The target is a host attachment protein from Elioraea, or possibly one domain of it. Its site is mostly helical, with an alanine-rich patch beside charged side chains and the beginning of a strand.

Target sequence: MPNRTTWFVIADAARAEALVKRKGVSGYETVRTWENPDVHAKAHELGEDKPGRAFDSLGPHRSAMEPRETPKEAAKKDFARELVAALEAAVTAGETQAIVLVAPPKLLGEMRALMPAGLAAAVREDHAKDYTQLPRAELFARLDEMRPVGAG

The starting design was a 76-residue, three-helix minibinder: MSEKEFDRVFFRLFKKNNRELNEAIERAEKEGDEDSPESKLLQELRNRNWDLFQYRAHLHPDRFIKIEEEIEKESQ

Initially, the binder's second helix, including Asn47, Trp50 and His58, lay along the target from Gly109 to Arg124, while its third helix met target Pro116 to Gly118. All structures and outcomes here were computed, and none was tested experimentally. Every swap was made in the binder, and each step was compared with the running best.

The first step was Glu26Asp+Arg46Ala+Ala57Leu. Glu26, in the first helix, grazed target Lys77, while Arg46 and Ala57, in the second, rested on target Gly109 and Ala121 respectively. The result was a predicted gain and became the running best. Leu57 covered target Ala120 and Ala121, Asp26 brushed target Lys77 and Lys106, and Ala46 had no lasting partner. Fuller burial of the alanine patch may have helped, though no swap was isolated.

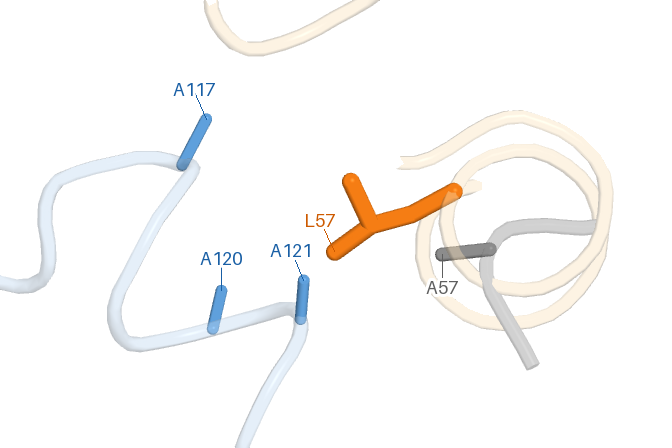
Ala57Leu beside target Ala117, Ala120 and Ala121, with the old side chain gray, the new one orange and target residues blue. Only one of the repeated predictions is pictured each time, with dashes for its possible hydrogen bonds; the discussion ignores those that don't recur across predictions.

Asn18Glu+Phe64Leu altered two light contacts: first-helix Asn18 with target Arg112 and Ala113, and third-helix Phe64 with target Ala117. The calculation strongly disfavored the pair. The binder could not be placed reliably, leaving no new contacts to explain why.

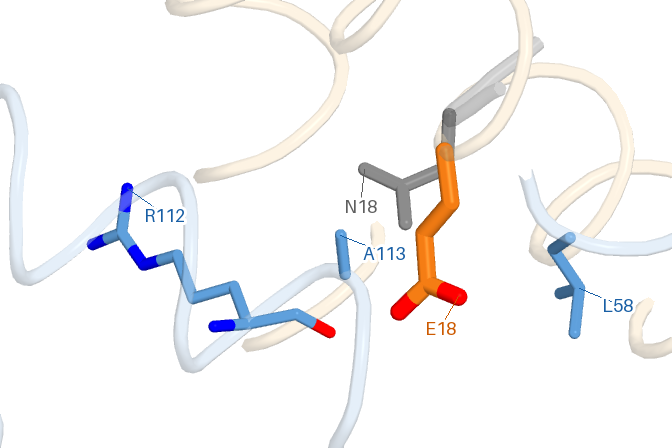
Asn18Glu with target Leu58, Arg112 and Ala113.

Glu29Lys+Leu57Glu replaced a first-helix glutamate salt-bridged to target Lys106 and the leucine on target Ala120 and Ala121. This ranked worse. The binder docked differently, with Glu57 hydrogen-bonded to target His40 and Lys29 just reaching target Glu95. Reversing a paired charge or putting a carboxylate on a nonpolar patch could each have undermined the earlier arrangement.

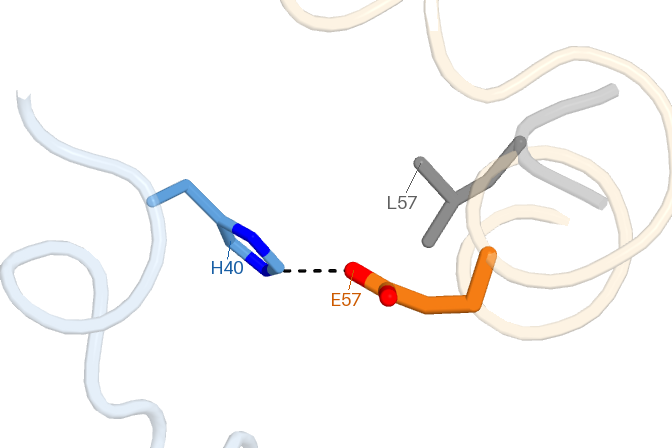
Leu57Glu with target His40.

Asn18Gln lengthened the amide lying near target Arg112 and Ala113 by one methylene. A large predicted loss followed, with no dependable docking. The position may need a short side chain, although such faint contacts hardly explain the sensitivity.

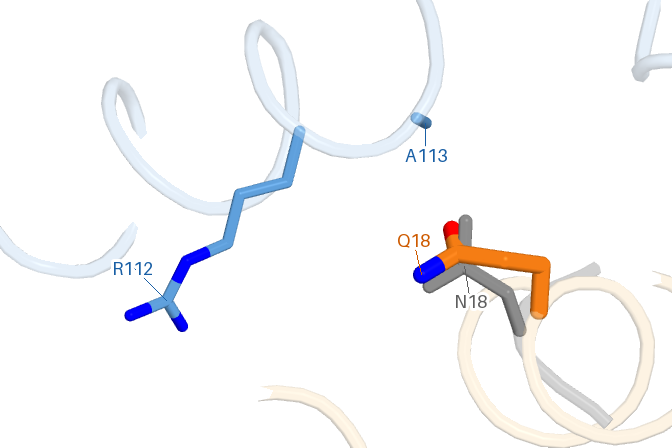
Asn18Gln near target Arg112 and Ala113.

His58Tyr changed a residue that leaned on target Ala121 and hydrogen-bonded to the target backbone at Ala121 and Val123. The variant ranked far worse, and its placement was uncertain. Tyrosine's larger rigid ring probably could not reproduce those bonds.

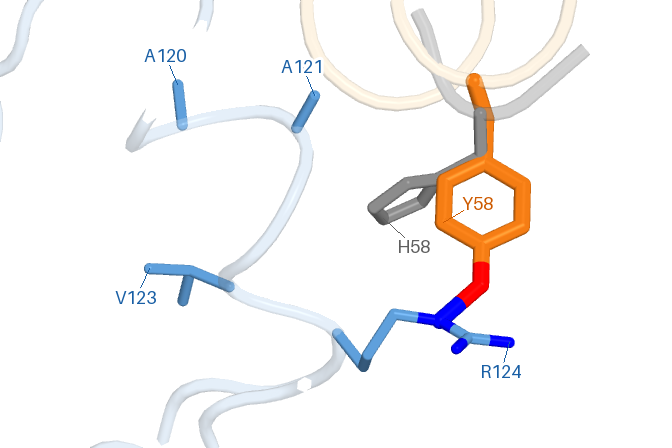
His58Tyr beside target Ala121, Val123 and Arg124.

Leu57Tyr put an aromatic ring where leucine covered target Ala120 and Ala121. It was heavily disfavored by the calculation, and no convincing complex emerged. Tyrosine may be too bulky to sit there without displacing the helix.

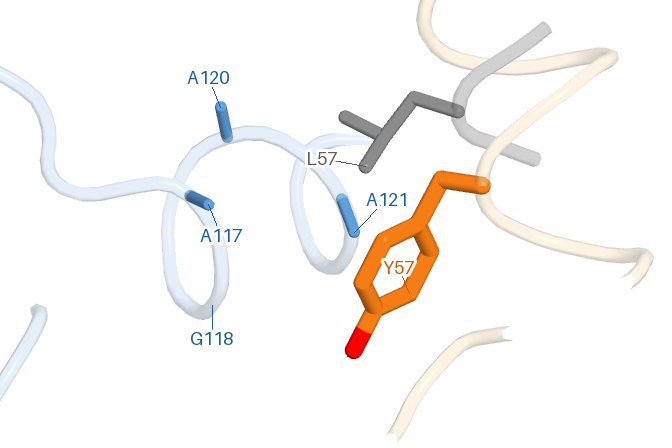
Leu57Tyr with target Ala117, Gly118, Ala120 and Ala121.

Next came Asp26Val+Glu29Thr+Leu57Tyr. Asp26 had skimmed target Lys77 and Lys106, Glu29 had paired with that same Lys106, and Leu57 had covered the alanine patch. The predicted loss was large. In a shifted pose, Tyr57 met target Ala117 and Ala121, Thr29 made a backbone hydrogen bond with target Lys106, and Val26 made only glancing contacts. Binder Ile65 left target Ala117 and Gly118. Both the added bulk and the missing salt bridge may have contributed.

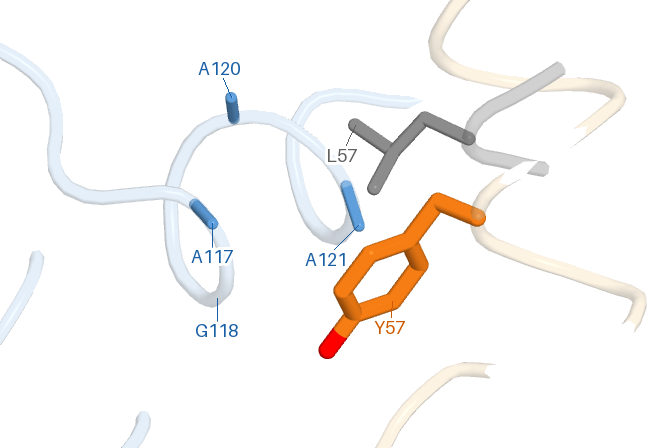
Leu57Tyr among target Ala117, Gly118, Ala120 and Ala121.

His58Arg exchanged the histidine bonded to the backbone of target Ala121 and Val123. The calculation favored it, and it was carried forward. Arg58 hydrogen-bonded to the backbone of target Val123 and Arg124 and lay against the latter. Binder Asn18 and Asn22 also settled onto target Ala113 and Gly109 respectively. Unlike tyrosine, arginine carries several donors on a flexible chain, which plausibly suits exposed backbone carbonyls.

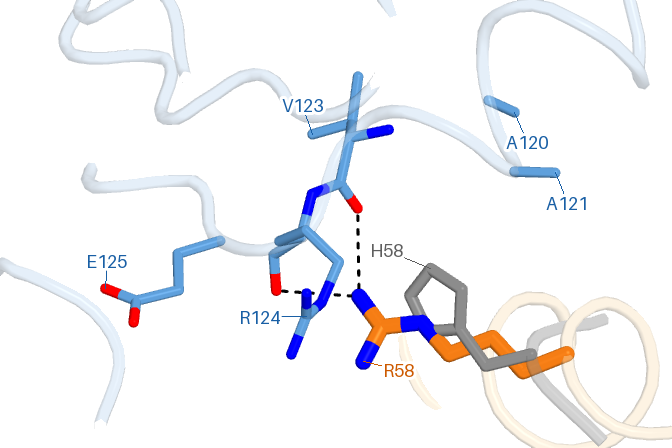
His58Arg beside target Ala121, Val123 and Arg124.

Asn22Met+Lys30Arg+Glu68Asp involved the first and third helices. Asn22 and Glu68 had hydrogen-bonded to the backbone of target Gly109 and Ala117 respectively, and Lys30 had formed a salt bridge with target Glu73. The trio ranked better and joined the running best. Met22 spread over target Lys106, Gly109 and Glu110, Arg30 kept the bridge while reaching target Pro67, and Asp68 retained the backbone bond. Glycine leaves room on a helix surface that methionine may fill well, but the credit cannot be divided.

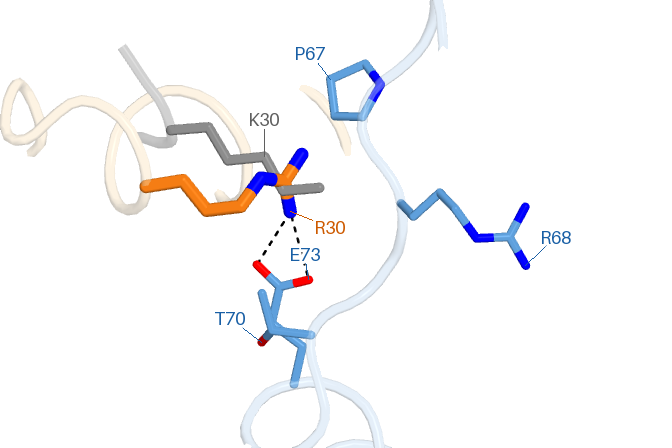
Lys30Arg with target Pro67, Arg68 and Glu73.

Phe53Met removed a second-helix ring that only grazed target Ala120. The outcome was a predicted loss. Met53 made no persistent contact with the target. The ring might have braced neighboring binder side chains, but the contacts do not settle this.

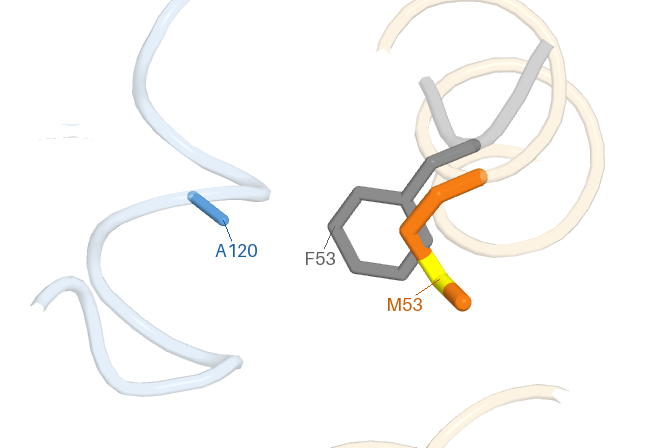
Phe53Met near target Ala120.

Asn47Tyr+Trp50Leu+Phe53Tyr changed the middle of the second helix. Asn47 had hydrogen-bonded to target Arg112, and Phe53 had brushed target Ala120. Trp50 had lain across target Arg112, Ala120 and Asp126, hydrogen-bonding to the last. This step ranked far worse and gave no trustworthy pose. Leucine lacks tryptophan's broad face and ring NH, a plausible cause, though either tyrosine could share the blame.

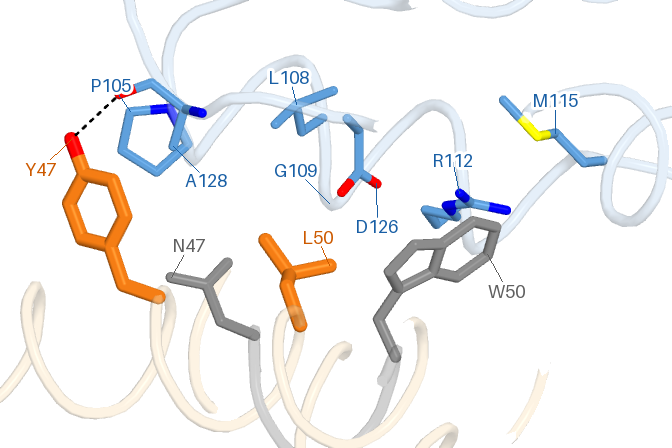
Asn47Tyr+Trp50Leu with target Gly109, Arg112, Met115 and Asp126.

Gln43Leu+Ala46Glu fell earlier in that helix, where Gln43 just reached target Pro105 and Ala46 had no regular partner. Together they gave a predicted gain and were kept. Leu43 rested on target Pro105, Glu46 formed a salt bridge with target Arg112, and binder Glu29 gained one with target Lys76. Nonpolar cover for the proline ring and an acid facing the arginine are both reasonable explanations.

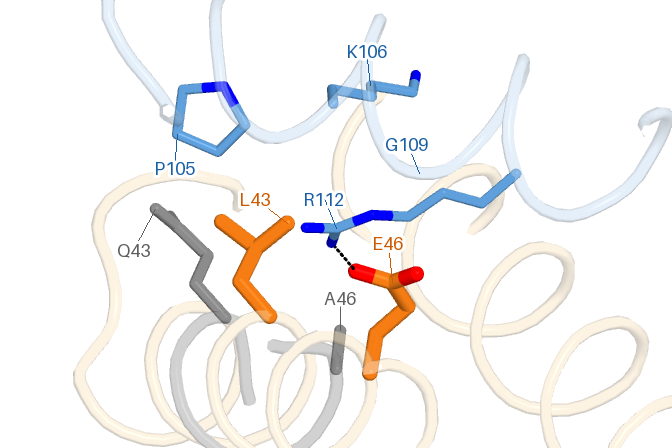
Gln43Leu+Ala46Glu beside target Pro105 and Arg112.

In Glu23Ala+Phe64Leu+Glu72Lys, neither glutamate had engaged the target consistently, and Phe64 had skimmed target Ala117. The ranking was essentially unchanged, so the running best stayed. Leu64 kept the light touch, Lys72 grazed target Pro116, and Ala23 remained unengaged. These positions seem peripheral, which points to Asn18Glu as the likelier problem when it accompanied Phe64Leu.

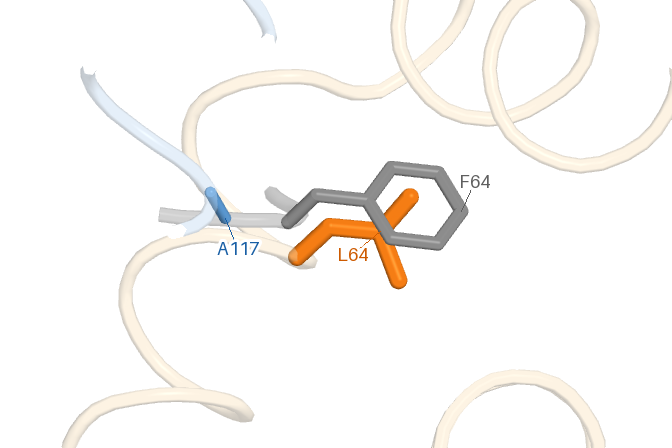
Phe64Leu near target Ala117.

Asn18Met+Met22Asp+Trp50Asp replaced the asparagine on target Ala113, the methionine on target Gly109 and Glu110, and the tryptophan spanning target Arg112, Ala120 and Asp126. It was strongly disfavored by the calculation, which found no reliable docking. The aspartates removed nonpolar surface and may have been repelled by target Glu110 and Asp126, while position 18 had already proved sensitive.

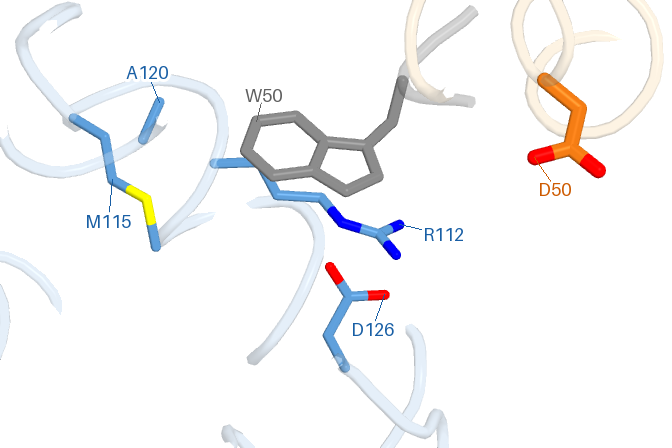
Trp50Asp with target Arg112, Met115, Ala120 and Asp126.

Lys15Ala+Gln54Met changed a first-helix lysine without a stable target partner and a second-helix glutamine hydrogen-bonded to the backbone of target Ala120. The design ranked about level and was not adopted. Ala15 stayed unengaged, while Met54 lay against target Ala120, perhaps making up in packing for the lost bond.

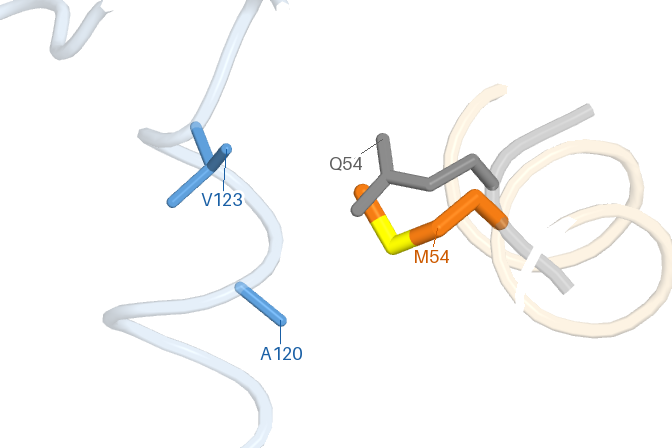
Gln54Met beside target Ala120 and Val123.

With Phe11Leu+Arg30His+Leu57Glu, the swaps were widely spaced. First-helix Phe11 had no lasting target contact, Arg30 held the backbone of target Arg68 and paired with target Glu73, and Leu57 covered target Ala120 and Ala121. A large predicted loss resulted. His30 made only a hydrogen bond to target Glu73, Glu57 rested on target Ala121 alone, and Leu11 remained unengaged. The lost salt bridge and the charge on the alanine patch are both likely costs.

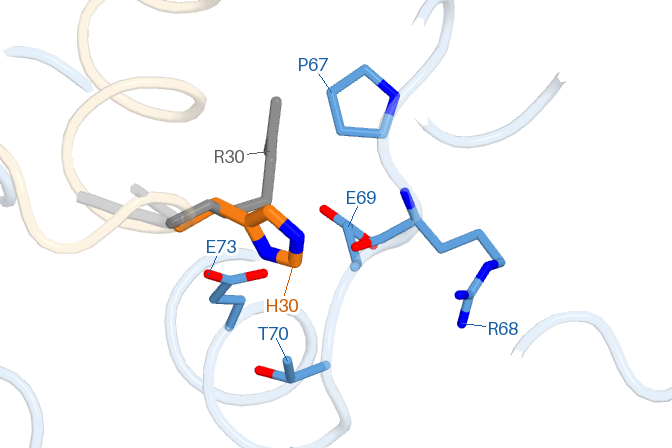
Arg30His with target Pro67, Arg68 and Glu73.

The overall best design came from the Gln43Leu+Ala46Glu step: MSEKEFDRVFFRLFKKNNRELMEAIDRAEREGDEDSPESKLLLELENRNWDLFQYRLRLHPDRFIKIDEEIEKESQ

Relative to the start, it carried Asn22Met+Glu26Asp+Lys30Arg+Gln43Leu+Arg46Glu+Ala57Leu+His58Arg+Glu68Asp. It ranked far better than the starting design, and its interface was predicted with confidence.

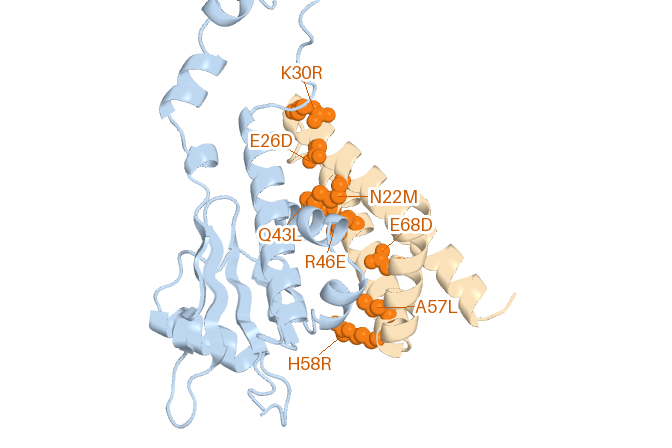
The final complex, with the target pale blue, the binder pale orange and side chains that differ from the start as orange spheres.

Against this target, the predictions favor nonpolar side chains over its small residues: binder Leu57 on the alanine patch, Ile65 on target Ala117 and Gly118, Met22 on target Gly109, and Leu43 on target Pro105. They favor surrounding target Arg112 with a broad ring, an amide and an acid, supplied by binder Trp50, Asn47 and Glu46. Acids at binder positions 26 and 29 face the target's lysines, while arginines at 30 and 58 reach its backbone, the former also pairing with target Glu73. Single swaps support binder Asn18, Phe53, Leu57 and Arg58, whereas the other preferences rest on grouped swaps or modelled contacts. The predictions argue against tyrosine at 57 or 58, a longer side chain at 18 and methionine at 53, and less directly against an acid at 57 or giving up Trp50.